# Designing a minibinder for a Caulobacter HAD hydrolase-like protein

The target is a HAD hydrolase-like protein from an unclassified Caulobacter.

Target sequence: MTYKLVIFDFDGTLADSFPWFLSVMNQVAEECGLRTIADHELEELRHMSARQIIKRQRVAPWKLPRAAMRLHELMAADAEQIRPFPGVADLLDQLSDAGLRIALVTSNSEANARLILGEAACTRIEHFDCGASVFGKAPKFRKTMKRLGATPAQTLCVGDELRDLDAARKARAAFGAVGWGYTHPDALQAGKPTHYFPTMDDLGQLLLAAPESRRAQG

Starting binder: MLFNFKSEKAVEDMIDKLEKQAKHFNSDEKKEYVKEIKKSGGKKKKKLIDDFLIFIVENHILQ

Backbone model:
């Protein structure tokens, strides 16, 4: 086992928030006078960066701050409807019991993350660095590694988007891309992550394969 | 440039909206970023606005 620290993203990685986003995104678009998205367009958009989406949708820039504020309000109001992906609590228990240190780095609020994960799962997370930073996640990954005493070589950042991969690279940590979140699996794999996990079981198997601290002497 | 602002007033109106957004999220980082936009001129100012709008999409819309 090479990793001592796992830094999780939240939305699309631990939290199954994409169905919620789909349920409100066109409402917010209509309220703000932005172009709505048809179901048949979604798969193409899942391959795209934010810059590409802005160009494709011909977004009027003065509408973006309002849309962001509205989504933030709706997420806070609806957070109790969002569930962790199945198996998250058990995974966090197993990783912690195996001696891995667990952190959460997310653009979402700490309040939302704690509400959605539940008290028991949160006891396994040693460090929360919540709220979006204009400087991205790379400084947060470095801060987390320093705080929890892990080198970049000992750290796996786990997320569902290419911008998380880019941030992990800047921090010189490994990146595990999860195939069950927002970004299309083809786009994730084209980014050449250190690991690609089609399922949460695959993630658990890699991290638990040879846990020194967990293995009892037989 | 991702966006093309047609006048100095359009740029100033955009900055006002970004400042409101920074206050909504109660973020010292965002407030400082808006101050940097205000201090900048010409092409750099427009690039900083573009970058902040992309940040908003990535972190507050798409998450």
């Amino acid at each position: 086992m090479t990793y001592k620290l796992v830094i999780f993203d939240f939305d699309g990685t631990l939290a199954d928030s994409f169905p919620w986003f789909l349920s409100v995104m066109n409402q917010v678009a209509e309220e703000c006078g932005l172009r709505t998205i048809a179901d048949h367009e979604l798969e193409e958009l899942r391959h795209m960066s934010a810059r590409q989406i802005i160009k494709r949708q011909r977004v009027a820039p003065w509408k973006l701050p309002r849309a962001a504020m509205r989504l933030h309000e709706l997420m806070a109001a609806d957070a109790e409807q969002i569930r962790p992906f199945p198996g998250v609590a058990d995974l966090l228990d197993q990783l912690s019991d195996a001696g891995l240190r667990i952190a959460l780095v997310t653009s979402n609020s700490e309040a939302n993350a704690r509400l959605i994960l539940g008290e028991a799962a949160c006891t396994r997370i040693e460090h929360f660095d919540c709220g979006a930073s204009v400087f991205g996640k790379a400084p947060k990954f470095r801060k987390t590694m320093k705080r929890l005493g892990a080198t970049p070589a000992q750290t796996l950042c786990v997320g569902d988007e290419l911008r998380d991969l880019d941030a992990a690279r800047k921090a010189r940590a490994a990146f595990g891309a999860v195939g069950w979140g927002y970004t299309h699996p083809d786009a994730l794999q084209a980014g050449k992550p250190t690991h690609y996990f089609p399922t949460m079981d695959d993630l658990g198997q890699l991290l638990l394969a040879a846990p020194e601290s967990r293995r009892a002497q037989g | 440039m991702l966006f093309n602002f047609k006048s100095e007033k359009a740029v100033e109106d955009m900055i006002d909206k970004l400042e409101k957004q920074a206050k909504h999220f109660n973020s010292d980082e965002k407030k400082e970023y808006v101050k940097e936009i205000k201090k900048s001129g010409g092409k750099k100012k427009k690039k900083l606005i573009d970058d902040f709008l992309i940040f908003i999409v990535e972190n507050h819309i798409l998450q």

All structures here, and all verdicts on whether binding goes up, goes down or holds, are computed rather than measured.

## Helix 1 and the C-terminal end

What does M14Y do in helix 1, where the binder's methionine lies against target P61, W62 and P65?

Prediction: Affinity falls sharply, so the starting design remains the parent, the best so far, on which each step builds. Tyrosine reaches the same residues, but its rigid ring may fit them less well than flexible methionine.

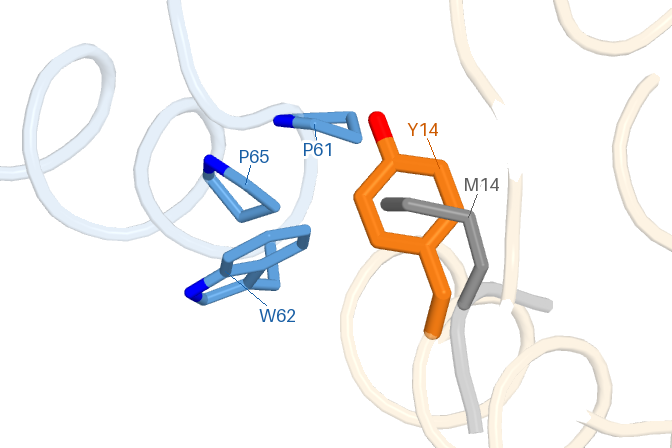
M14Y beside target P61, W62 and P65, with the old side chain gray, the new one orange and target residues blue. Dashes in these pictures mark polar contacts in a single prediction; the discussion ignores those that don't recur across predictions.

What about E58L/N59M in helix 3? Binder E58 touches target A50 and R163, while N59 touches S107 and A132 and hydrogen-bonds to R163.

Prediction: The pair is very harmful and is dropped. L58 keeps a backbone hydrogen bond to R163, but M59 retains only A132. Losing polar groups beside the arginine probably hurts, though neither replacement is tested alone.

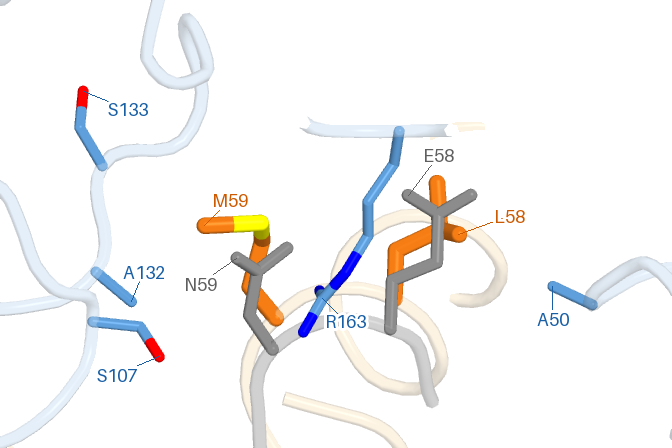
E58L/N59M near target A50, S107, A132 and R163.

How does L62R fare in the binder's tail, where leucine rests on target A50 and I53?

Prediction: Binding weakens, and leucine stays. Arginine keeps I53 and gains a salt bridge to target E161 and a hydrogen bond to the M48 backbone. These apparently cannot repay the loss of a compact nonpolar fit at A50.

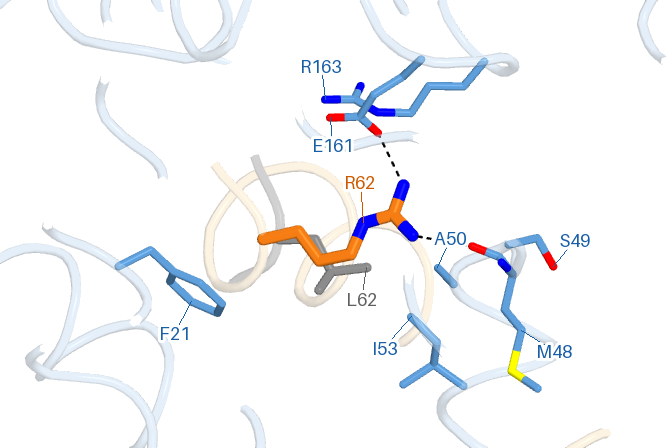
L62R among target M48, A50, I53 and E161.

## The N-terminal loop

Binder F3 covers target I54 and P61. What happens with F3K?

Prediction: The effect is strongly negative, and the parent stands. The variant has no reliable pose from which to read contacts, but a charged side chain plausibly suits this hydrophobic patch poorly.

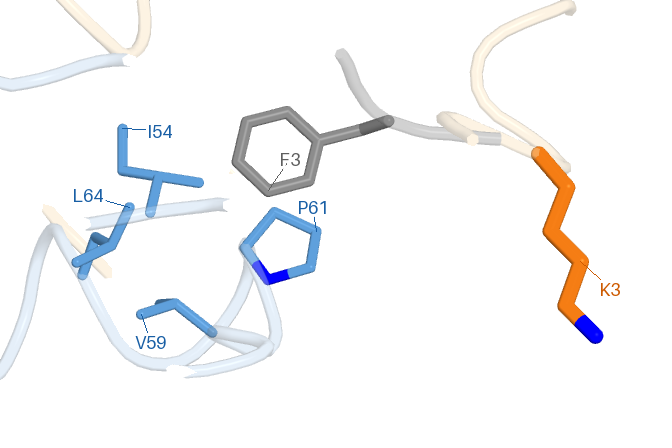
F3K laid onto the parent's pose, near target I54 and P61.

And L2I, where the binder's leucine meets target I54 and K55?

Prediction: The replacement is harmless but is not adopted. Isoleucine keeps I54 and trades K55 for R51, suggesting that either aliphatic shape serves.

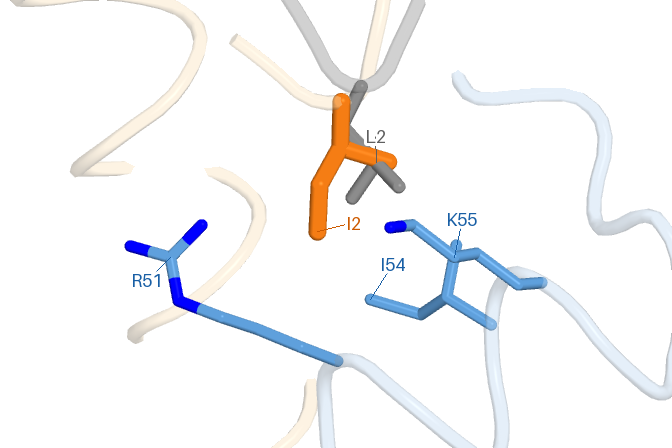
L2I beside target R51, I54 and K55.

## Helices 1 and 3 around target A68

What follows from H60I, given that this helix 3 histidine sits against target A68?

Prediction: The variant is a much weaker binder and is discarded. Isoleucine still touches A68, but helix 1 loses contacts with target W62, H72 and E73. The branched side chain may disturb how the binder's helices sit together.

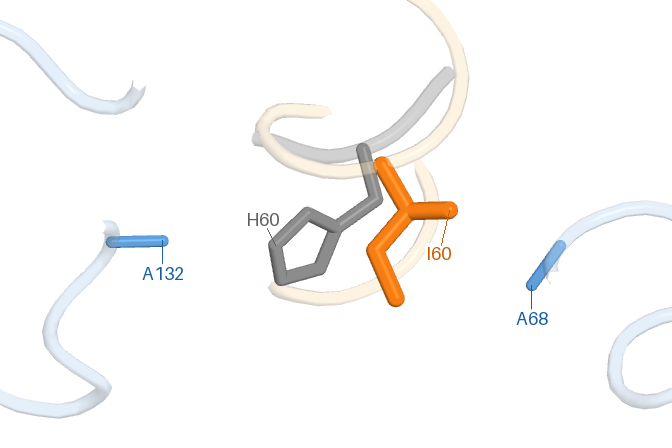
H60I near target A68 and A132.

Binder L18 grazes target P65, and I56 grazes L64, P65 and A68. What does L18H/I56L do?

Prediction: Affinity drops steeply, and neither replacement is kept. The pose becomes uncertain. These residues may mainly support the binder's own fold, but their effects cannot be separated.

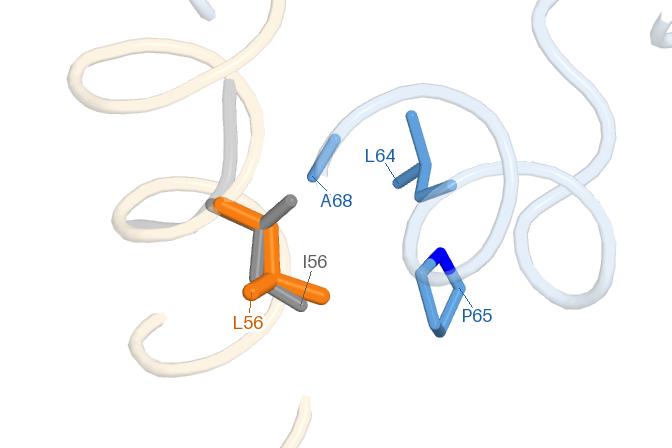
I56L near target L64, P65 and A68.

What is the effect of F25I, where the helix 1 ring leans on target H72?

Prediction: It weakens binding greatly, so F25 stays. Isoleucine only brushes target A132 and V134, and neighboring binder H24 loses its hydrogen bond to H72. The ring probably helps seat this end of the helix.

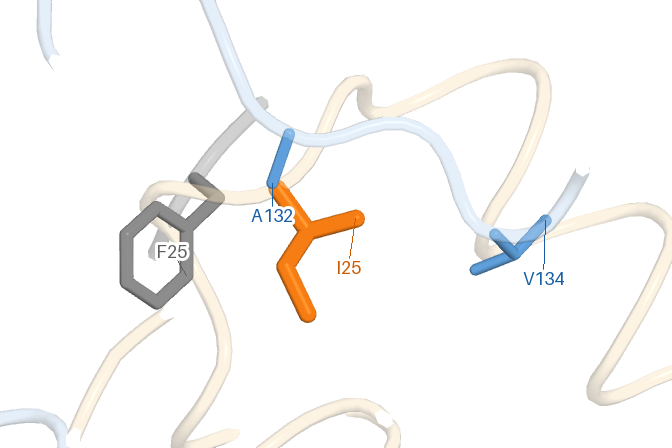
F25I near target A132 and V134, with the old binder laid onto the new pose.

How does F3L/M14V fare? Both original residues touch target P61, with F3 also reaching I54 and M14 reaching W62 and P65.

Prediction: The result is strongly negative and is set aside. No dependable pose emerges. Both side chains remain nonpolar but shrink, so size may matter at one or both sites.

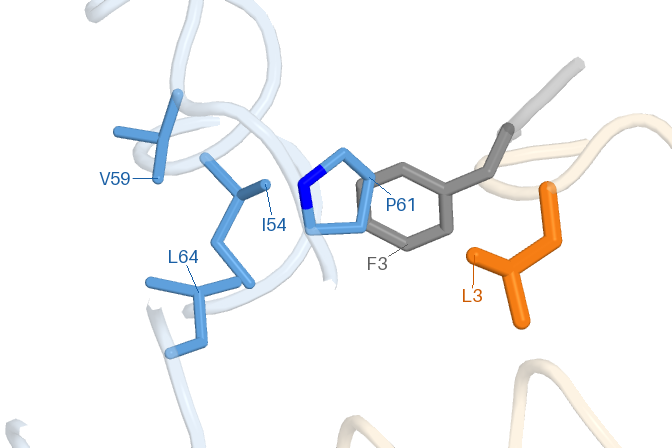
F3L near target I54 and P61.

What happens with I61A, at a helix 3 residue that contacts target A68 and L71?

Prediction: This is harmful, and the parent is unchanged. Alanine touches target W20 and L71 but leaves A68, while binder L62 loses A50 and I53. The smaller side chain seems to let the tail shift.

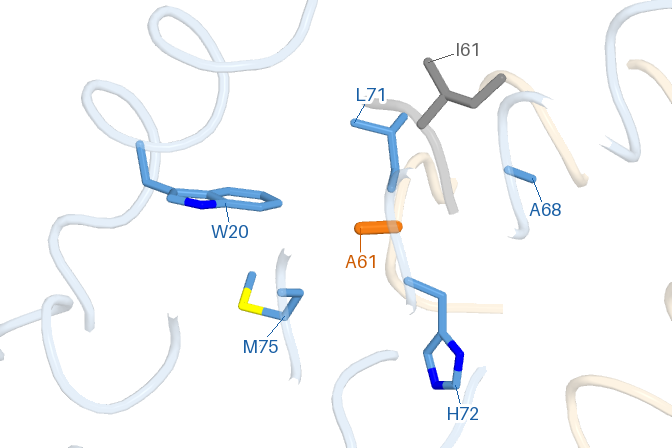
I61A near target W20, A68 and L71, with the old binder laid onto the new pose.

## Helix 1 and the surface around target R163

Binder K17 lies on target W62 and P65, and the terminal Q63 hydrogen-bonds through its backbone to R163. What does K17R/Q63P bring?

Prediction: Binding strengthens, and this design becomes the parent. R17 keeps both contacts and adds a hydrogen bond to the W62 backbone. P63 gives up the R163 bond and nestles against target F18, F21 and Y182, aromatics that suit its nonpolar ring. Either replacement, or both, could be responsible.

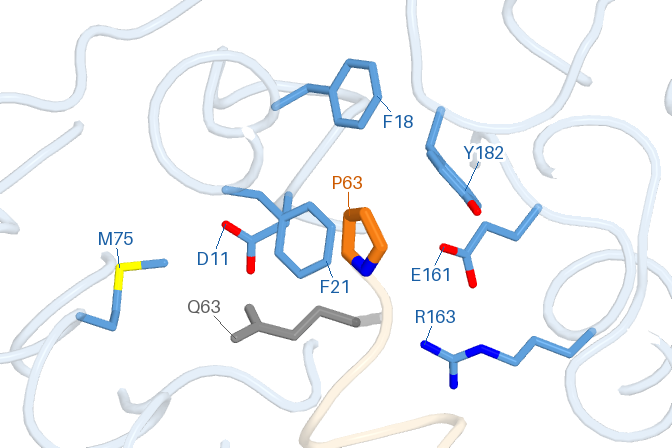
Q63P near target F18, F21, R163 and Y182.

What about Q21F in helix 1, where the parent's glutamine touches target P65 and M69?

Prediction: Affinity rises, making this the new parent. Phenylalanine contacts P65 and A68, and binder K30 gains a hydrogen bond to the target's A132 backbone. The ring probably covers this nonpolar surface better than an amide does.

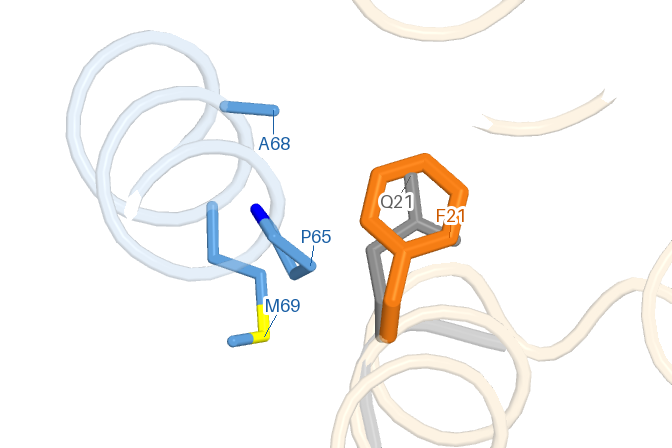
Q21F against target P65, A68 and M69.

Binder E58 touches target A50 and R163, bonding to the latter through its backbone. What does E58D change?

Prediction: The effect is neutral, and E58 is retained. The shorter aspartate loses A50 but preserves the backbone bond, which may matter more than side-chain length.

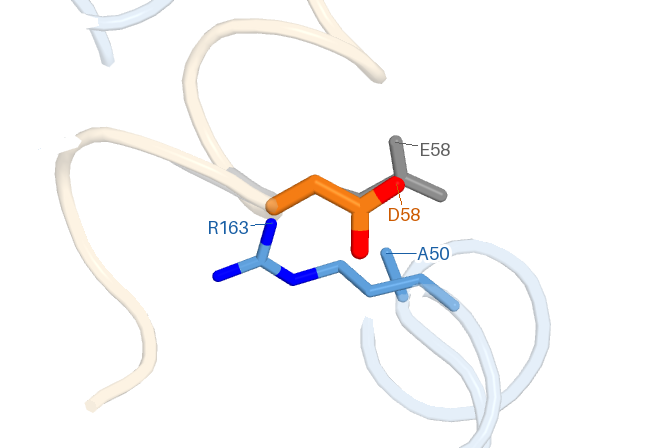
E58D beside target A50 and R163.

How does F21H/D51G fare, with binder F21 on target P65 and A68, and binder D51 just brushing R51?

Prediction: The variant is a weaker binder and is not kept. H21 holds only P65, and G51 makes no lasting contact. The more polar ring may cover less well, or glycine may loosen helix 3.

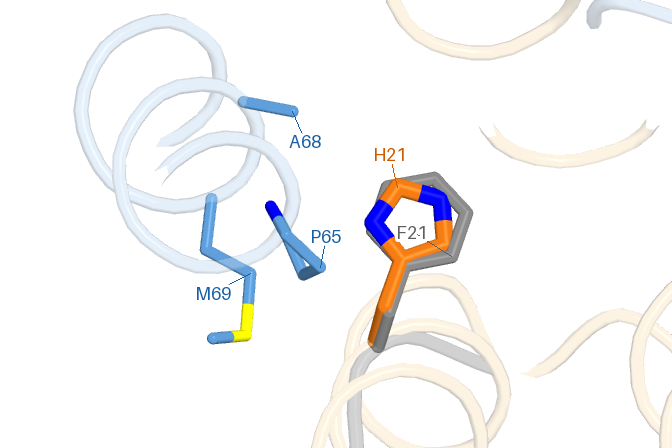
F21H near target P65, A68 and M69.

What does K20V/H24Y do? Both binder residues touch target M69, and H24 also meets E73 and hydrogen-bonds to H72.

Prediction: Affinity holds about level, so the parent stays. V20 keeps M69, while Y24 preserves histidine's contacts and adds a hydrogen bond to the M69 backbone. Either polar ring seems to fit.

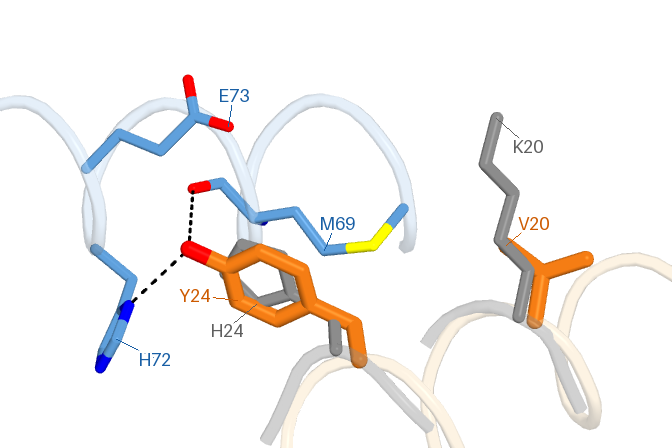
K20V/H24Y beside target M69, H72 and E73.

And H24Y/E58R, which alters the binder's contact with target M69, H72 and E73 along with its contact with A50 and R163?

Prediction: The pair is harmless but is not carried forward. Y24 again bonds to H72. R58 brings its positive charge near target R51 yet keeps the backbone bond to R163, again suggesting that this side chain is secondary.

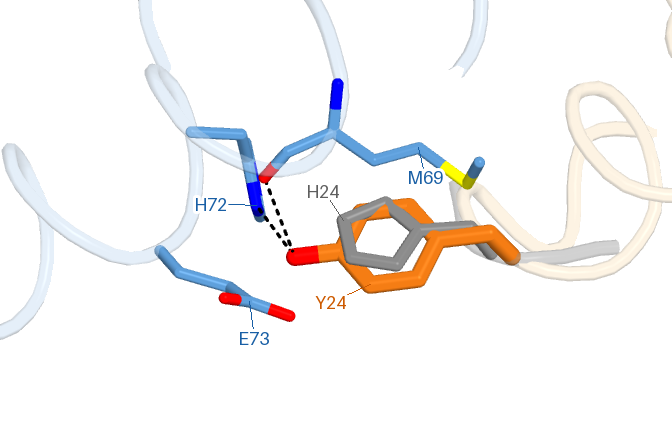
H24Y beside target M69, H72 and E73.

Binder R17 hydrogen-bonds to the target's W62 backbone, and P63 sits against target F18, F21 and Y182. What comes of R17K/P63M?

Prediction: Binding is essentially unchanged, as is the parent. K17 touches W62 without the bond, while M63 meets target M75 and bonds to R163 through its backbone. These contacts may offset those lost.

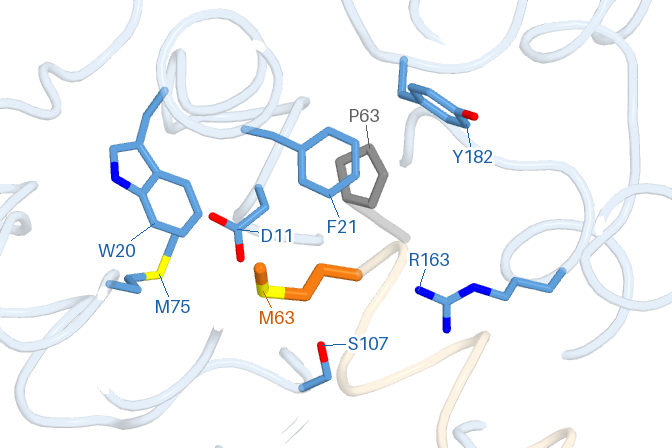
P63M near target F21, M75, R163 and Y182.

What does R17Q/Y33H do, where binder R17 bonds to target W62 and Y33, in helix 2, rests on V134?

Prediction: The effect is about neutral, and the parent is kept. Q17 moves to target P65, and H33 still touches V134. The W62 hydrogen bond therefore appears dispensable.

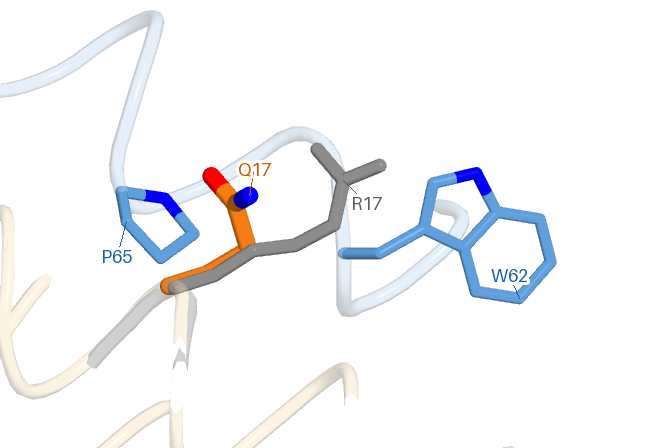
R17Q near target W62 and P65.

## What the target wants from a binder

The best design carries K17R/Q21F/Q63P and is expected to be a stronger binder than the start, with a confidently modelled interface.

Final binder: MLFNFKSEKAVEDMIDRLEKFAKHFNSDEKKEYVKEIKKSGGKKKKKLIDDFLIFIVENHILP

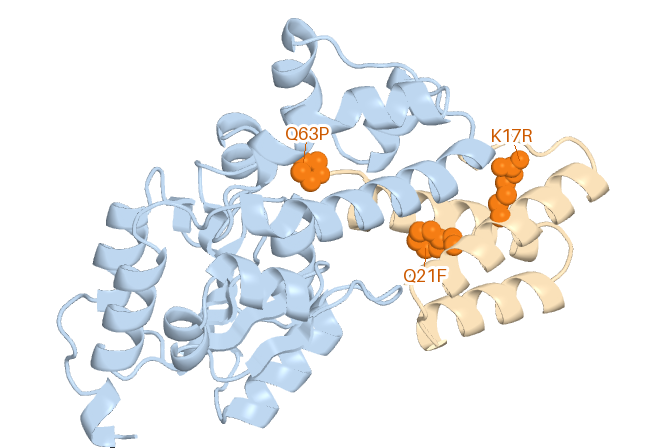
The final complex, with the target pale blue, the binder pale orange and the side chains that differ from the start as orange spheres.

The predictions favor nonpolar coverage of the target from A50 to H72. On the binder, that means F3 over I54 and P61, M14 by W62, F21 over P65 and A68, F25 at H72, and bulky aliphatic residues at 61 and 62. They also favor keeping H60 and, less certainly, L18, I56 and the polar N59 facing target R163. Binder E29, F52 and F55 meet the target loop around V134 but were never varied.

R17 and P63 are predicted to help as a pair, though both positions accept alternatives. Binder position 2 takes leucine or isoleucine, 24 and 33 take histidine or tyrosine, and 58 tolerates either charge, with several of these seen only in paired replacements.

The predictions argue against positive charge at 3 or 62, tyrosine at 14, isoleucine at 25 or 60, and alanine at 61. At this interface, an added hydrogen bond or salt bridge is no guarantee of higher predicted affinity, especially when it costs a nonpolar contact.